Designing a minibinder against a MoaD family protein

The target is an archaeal MoaD family protein from Haloquadratum walsbyi.

Target sequence: MPTAESNKESDESSTTQDDTNMSTISITWRLFADLAEIAGTREASIEIAASATVGDALDRLLENKPTLADRVLADTETGLATEINLFQNGSDAKRDNQLIDGDELALFPPVTGG

Starting binder sequence: PPSFDEDELYEVVVADKKKNTYYTIELTGRKIREIMLIANVEYDDNGYTYLIIKNLIYLVLPR

In silico complex, binder last:
């Protein structure tokens, strides 16, 4: 009866992935307009090392989205197309910025077509 | 071009390209239509509406 004990140890210690989660954080990308269409989503959650930078999060977003990478990346001083804006929690971000768990990152495209 | 219902709430991203900031708000269709009177209005094929006033862009997200 109560000895059906998935329960006893189903104590939280049995769900021990928490220890590995202490070294990772979760951030969310928001993608707008044609960037969202190219990516196939308006939002993407990414788990990444707690020590990672915004640039690392960008690399993770793009590593399996080559068409999005083509639109966002360019041979410029920042490595981004000059018309693309990169935001962290609503503010202009640099690739070297530190991440915080729960950060919202965003890529804002140029005004479409003009 | 989309027609905004006066009492419906729409999610709107407000980007300031001079300050390089953005935030998200909800606006009624009435307020959006008021902004449209003074903005350059652009639409895309994916249902987004852009309201552009100088360095401000109001991006009305599709529902």
């Amino acid at each position: 009866m109560p000895t059906a004990e998935s329960n006893k140890e189903s104590d939280e210690s049995s769900t021990t992935q928490d220890d590995t989660n202490m070294s990772t954080i979760s951030i969310t990308w928001r993608l707008f307009a044609d960037l969202a269409e190219i990516a196939g989503t308006r939002e993407a959650s990414i788990e990444i090392a707690a020590s990672a930078t915004v640039g690392d999060a960008l690399d993770r977003l793009l590593e399996n989205k080559p068409t999005l990478a083509d639109r966002v990346l360019a041979d410029t001083e920042t490595g981004l197309a000059t018309e693309i804006n990169l935001f962290q929690n609503g503010s202009d971000a640099k690739r070297d910025n530190q991440l915080i768990d729960g950060d919202e990152l965003a890529l804002f495209p140029p005004v479409t077509g003009g | 071009p989309p027609s905004f219902d006066e009492d419906e709430l729409y999610e709107v991203v407000v980007a300031d390209k001079k300050k390089n900031t953005y935030y998200t708000i909800e606006l009624t269709g009435r307020k959006i239509r008021e902004i449209m009177l003074i903005a350059n209005v652009e639409y895309d094929d994916n249902g987004y509406t852009y309201l552009i006033i100088k360095n401000l862009i109001y991006l009305v997200l599709p529902r």

All structures and changes in binding described here are computed, not measured.

1. The interface after Y22E+L59I is predicted to be less stable than that of the starting design. The mutations put an acid in place of an aromatic ring on the binder's second strand and shift the branch point of a hydrophobic side chain on its fifth. Neither design can be placed reliably on the target, so contacts cannot explain the difference. The starting design remains the best design so far.

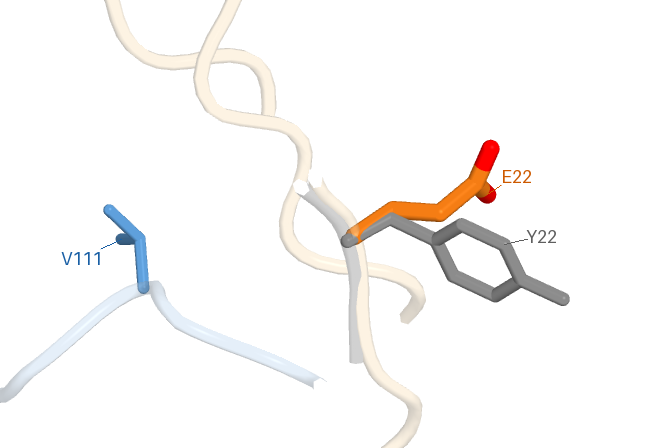
Y22E near target V111, with the old binder laid onto the new pose; in the close-ups the old side chain is gray, the new one orange and the target's residues blue. These views use one predicted model apiece and draw its polar contacts as dashes; the discussion ignores those that don't recur across predictions.

2. Y22G+Y50L yields a binder that is expected to grip the target less firmly than the starting design. Binder position 22 loses its side chain altogether, and position 50, on the fourth strand, trades a ring for a smaller aliphatic group. The binding mode is still uncertain, and the loss cannot be assigned to either mutation. Both are discarded.

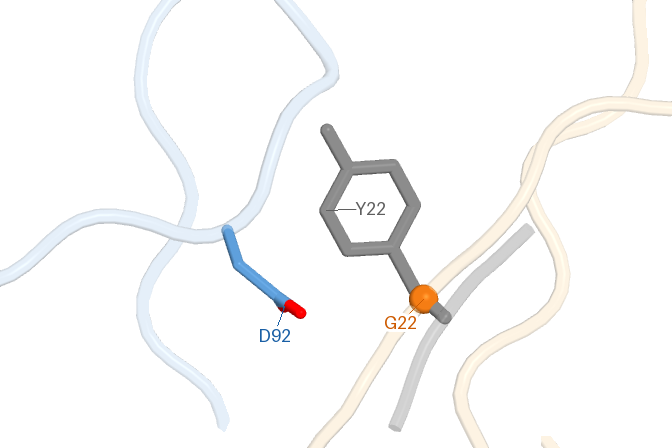
Y22G near target D92, with the old binder laid onto the new pose.

3. What is modeled next is D44E+I52T, and it appears to impair binding. The first mutation lengthens an acidic side chain on the binder's third strand, while the second makes a fourth-strand residue smaller and more polar. There are again no dependable contacts to interpret, and the starting design stays in place.

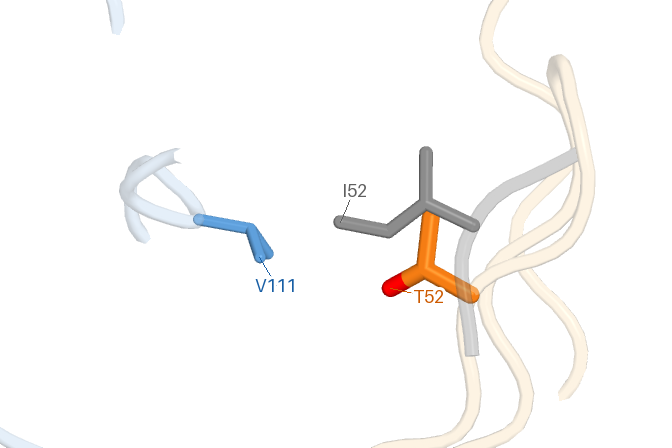
I52T shown with target V111.

4. With Y50W, the binder is predicted to bind the target far more avidly. The complex now has a well-defined arrangement, in which binder W50 rests against target A33, F108 and V111. These residues form a nonpolar patch, and the broad indole ring probably covers it more fully than tyrosine can, anchoring the binder in one orientation. As the only mutation, Y50W earns the credit, and this variant becomes the best design so far.

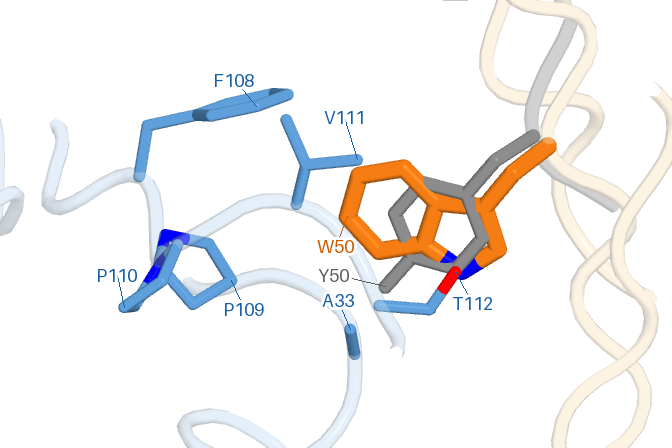
Y50W shown with target A33, F108, P109, P110, V111 and T112.

5. The computed affinity of the W50L variant, set against the best design so far, comes out far behind. The tryptophan's contacts with target A33, F108 and V111 give way to an uncertain placement of the whole binder. Leucine is also hydrophobic, so nonpolar character alone seems insufficient here; the size and flat shape of the indole probably matter. W50 is retained.

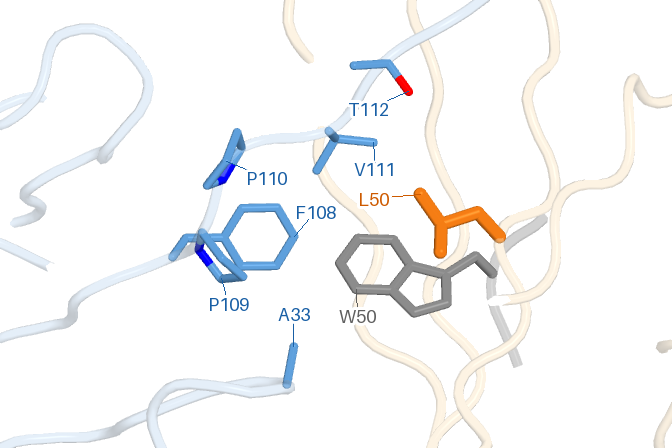
W50L shown with target A33, F108, P109, P110, V111 and T112.

6. For T21I+Y48D, the prediction is much worse binding. Binder T21, on the second strand, only grazes target F87, G90 and S91, whereas Y48, on the fourth, lies against target A33 and hydrogen bonds to its backbone. After the mutations, the binder has no reliable position. Exchanging that ring for a short, charged side chain is the likelier cause, although the pair does not separate the two effects. Neither is kept.

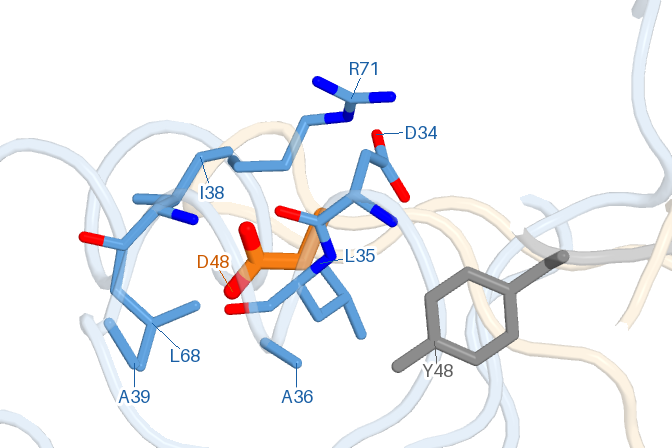
Y48D, with the variant laid onto the earlier design's pose, shown with target D34, L35, A36, I38, A39, L68 and R71.

7. The modeled interface after A15K is more stable than that of the best design so far. On the binder's first strand, A15 touches only target F108. Lysine keeps that contact, reaches target F87 and forms a hydrogen bond with target N85. It seems to suit the site because its hydrocarbon stem can lie along aromatic rings while its amino group finds a polar partner. Although binder I52 loses contact with target V111, the balance is favorable, and A15K is carried forward with Y50W.

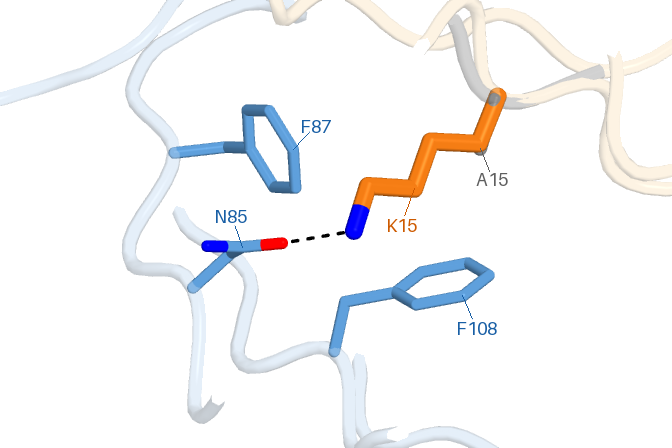
A15K shown with target N85, F87 and F108.

8. V13A+E42Y gives a binder that is predicted to hold the target more firmly. On the binder's first strand, V13 contacts target F32, and the smaller alanine contacts both F32 and F108, perhaps by letting the strand settle closer. On the third strand, E42 merely brushes target T112, G113 and G114, while tyrosine lies against T112 and G113. Elsewhere, binder I52 regains target V111 and binder L61 meets target F32. The fit appears closer at several points, but neither mutation can be credited alone. Both join the best design so far.

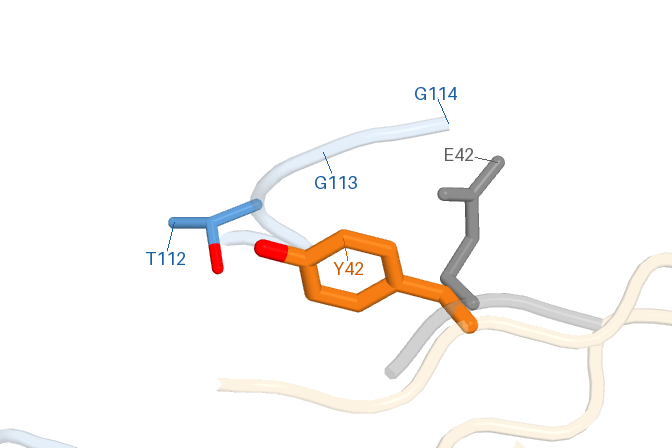
E42Y shown with target T112, G113 and G114.

9. Y22L+N46Y appears in the model to enhance binding. Binder Y22 contacts target F32, F87, G90 and A106 and hydrogen bonds to E104. Leucine gives up that bond and the A106 contact, but sits among three target phenylalanines, F32, F87 and F108, and preserves the backbone hydrogen bond with G90. In a binder loop, N46 touches target E37, and tyrosine extends the contact to D34. Binder L59 also gains target A33, while binder A13 loses F108 and binder I57 loses V111. A snugger fit in the aromatic cluster, wider coverage by the loop, or both could explain the gain. The pair is carried forward.

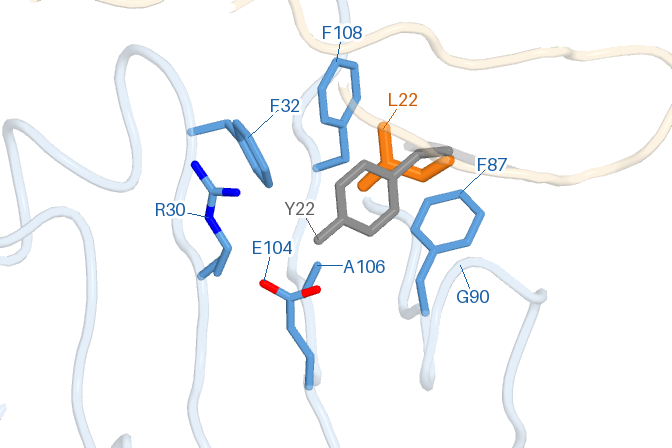
Y22L shown with target R30, F32, F87, G90, E104, A106 and F108.

10. With W50I, the modeled binder may well bind less avidly than the best design so far. Of the tryptophan's target partners, A33, F108 and V111, isoleucine reaches only V111. Binder Y48 also loses its hydrogen bond and packing with target E37, and binder I52 loses V111. New contacts from binder I57 to V111 and from the backbone of binder P62 to target R42 apparently do not compensate. Like leucine, isoleucine seems too small to span the patch, and W50 stays.

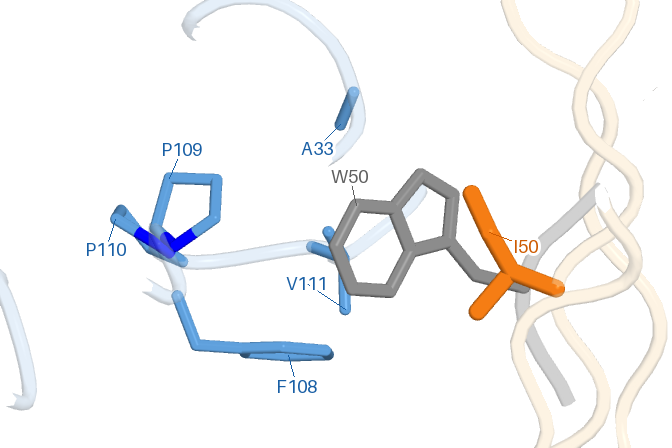
W50I shown with target A33, F108, P109, P110 and V111.

11. In predicted affinity, the W50Y+L59K variant falls far behind the best design so far. Binder W50 covers target A33, F108 and V111, and binder L59 covers the overlapping group F32, A33 and F108. With both replaced, the binder can no longer be placed with confidence. Variant 4 already favors tryptophan over tyrosine, and a charge in the nonpolar site at position 59 may add to the loss, though its share is unknown. Both mutations are dropped.

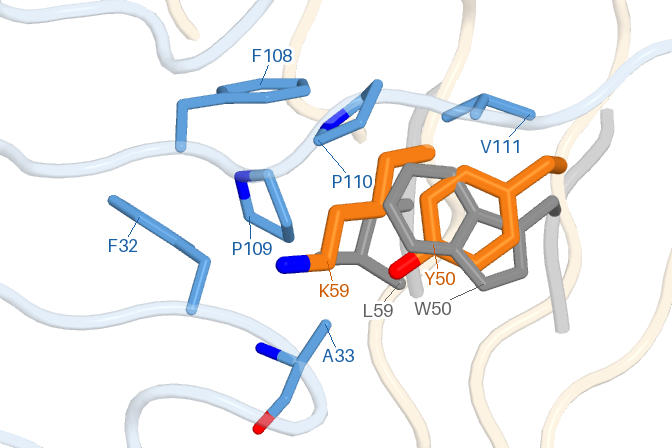
W50Y+L59K shown with target F32, A33, F108, P109, P110 and V111.

12. L59W is likely to bind much worse, according to the prediction. Tryptophan retains the leucine's contacts with target F32 and A33 but loses F108, while binder I57 picks up target V111. The ring that serves well at binder position 50 probably has the wrong shape for this neighboring site, so a larger side chain need not make more contact. L59 is retained.

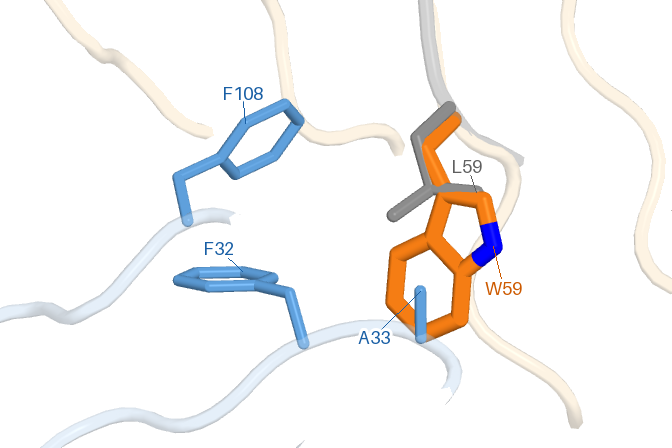
L59W shown with target F32, A33 and F108.

13. The interface after L22Y+W50H is computed to be far less stable. Binder Y22 recovers target A106 and the hydrogen bond to E104 and keeps F87, F108 and the backbone bond to G90, but it loses F32. The small, polar histidine at position 50 makes no lasting contact with the target. Binder Y48 also loses target E37, and binder L59 loses target A33. Since earlier designs dock well with Y22, removal of the tryptophan is the more plausible main cause. The best design so far is unchanged.

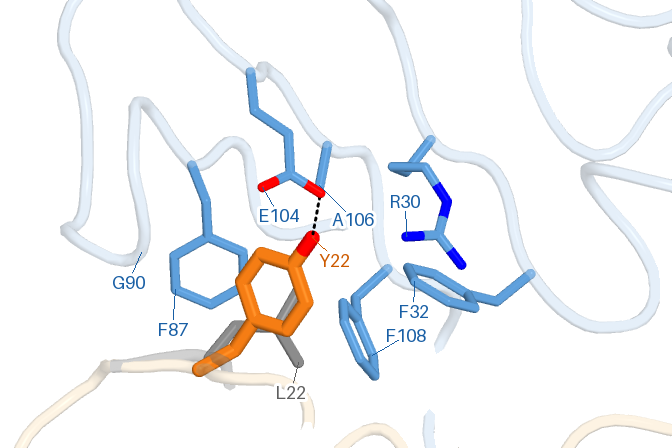
L22Y shown with target R30, F32, F87, G90, E104, A106 and F108.

14. L59S produces a binder with a weaker predicted grip on the target. Serine touches target F108 but lacks the leucine's contacts with F32 and A33. Nearby residues adjust: binder Y48 gains target F32 while losing its hydrogen bond and packing with E37, binder Y46 gains A33, and binder Y42 gains G113. A small polar group probably leaves the hydrophobic site underfilled, with the neighbors making up only part of the deficit. The mutation is not kept.

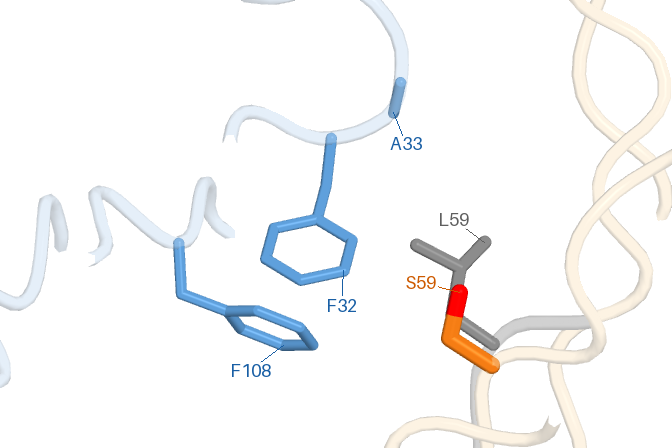
L59S shown with target F32, A33 and F108.

15. When Y48V is modeled, it appears to impair binding severely. Binder Y48 lies against target A33 and E37 and hydrogen bonds to E37. Valine keeps only the A33 contact, and binder L59 loses its own contact with that residue. Tyrosine seems suited to this border between nonpolar and acidic surface because it offers both a ring and a far-reaching hydroxyl. Aspartate in variant 6 also lacks that combination. Y48 stays.

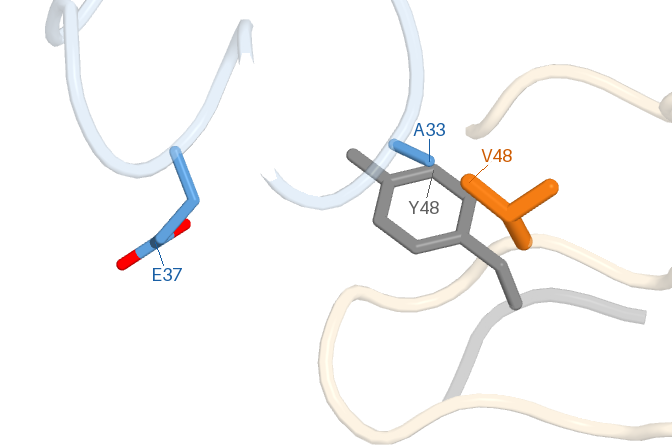
Y48V shown with target A33 and E37.

16. With L22R, the binder is expected to bind far less avidly. Binder L22 nestles among target F32, F87 and F108 and shares a backbone hydrogen bond with G90, whereas the arginine variant has no dependable binding mode. A long, charged side chain is probably hard to bury in a cluster that accommodates leucine or tyrosine. L22 is retained.

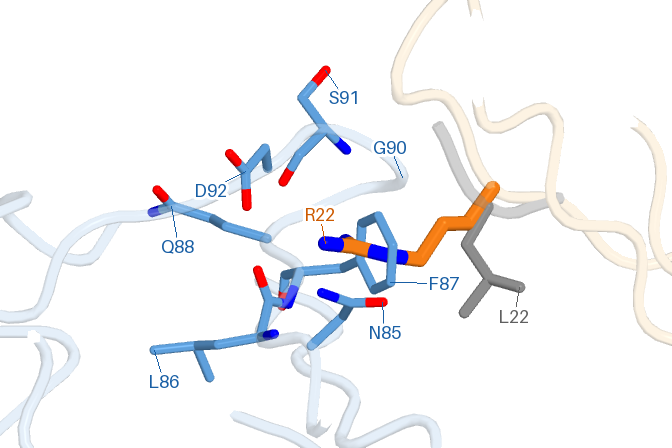
L22R, with the variant laid onto the earlier design's pose, shown with target N85, L86, F87, Q88, G90, S91 and D92.

17. The predicted affinity of D44R+L59M comes out far below that of the best design so far. Binder position 44 stays at the fringe, with aspartate grazing target A33 and T112 and arginine grazing D34 and T112. Methionine at position 59 keeps the leucine's partners, target F32, A33 and F108. Binder I57 gains target V111 and the backbone of binder P62 bonds to target R42, while binder Y48 loses its hydrogen bond to target E37. These modest shifts do not explain so large a loss, and neither mutation can be singled out. Both are discarded.

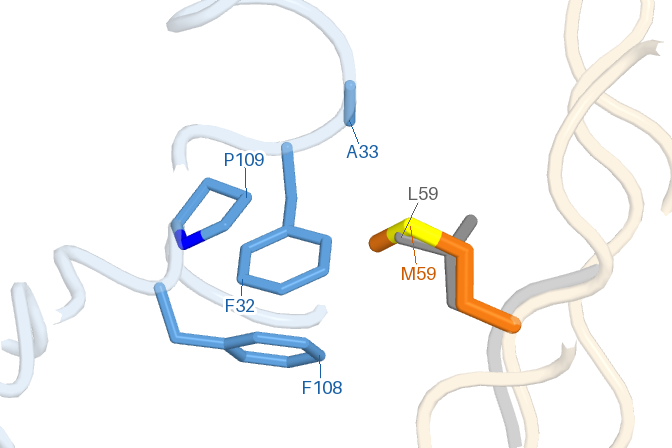
L59M shown with target F32, A33, F108 and P109.

The best design overall is variant 9, which carries V13A+A15K+Y22L+E42Y+N46Y+Y50W. It is predicted to bind far better than the starting design, with a confidently modeled interface.

Final binder sequence: PPSFDEDELYEVAVKDKKKNTLYTIELTGRKIREIMLIANVYYDDYGYTWLIIKNLIYLVLPR

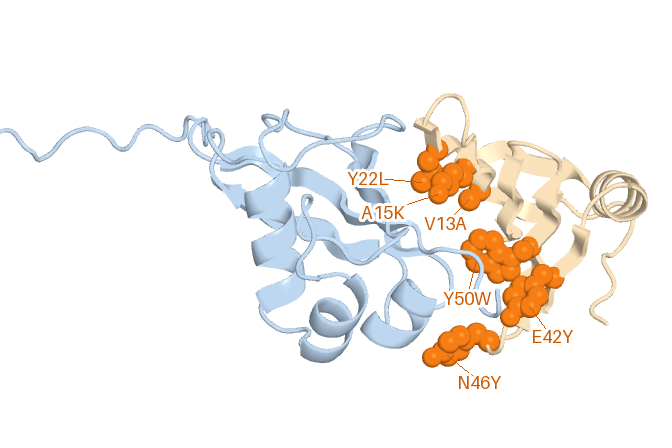
The whole final complex, with the target in pale blue, the binder in pale orange and the side chains that differ from the start as orange spheres.

The predictions favor a binder that covers the target's hydrophobic surface of F32, A33, F87, F108 and V111 with side chains of well-matched shape. The clearest preference is for tryptophan at binder position 50, spanning target A33, F108 and V111. Leucine suits position 22, among the phenylalanines, and position 59, against F32, A33 and F108. Binder A13, I52 and L61 complete this nonpolar core.

Around the core, the predictions favor side chains that combine packing with polar bonding: binder K15 reaching past target F87 and F108 to N85, and binder Y48 bridging target A33 and E37. Binder Y46 lies against target D34 and E37, and binder Y42 against V111 and T112, though each was introduced only as part of a pair. The final model also has a salt bridge from binder E11 to target R30, a contact from binder P62 to target R42, and backbone hydrogen bonds from binder N20 and L22 to target D92 and G90, respectively. The changes to avoid, on these predictions, are a smaller side chain at binder position 50, loss of the tyrosine at 48, a charge at 22, and a bulky or polar replacement for the leucine at 59.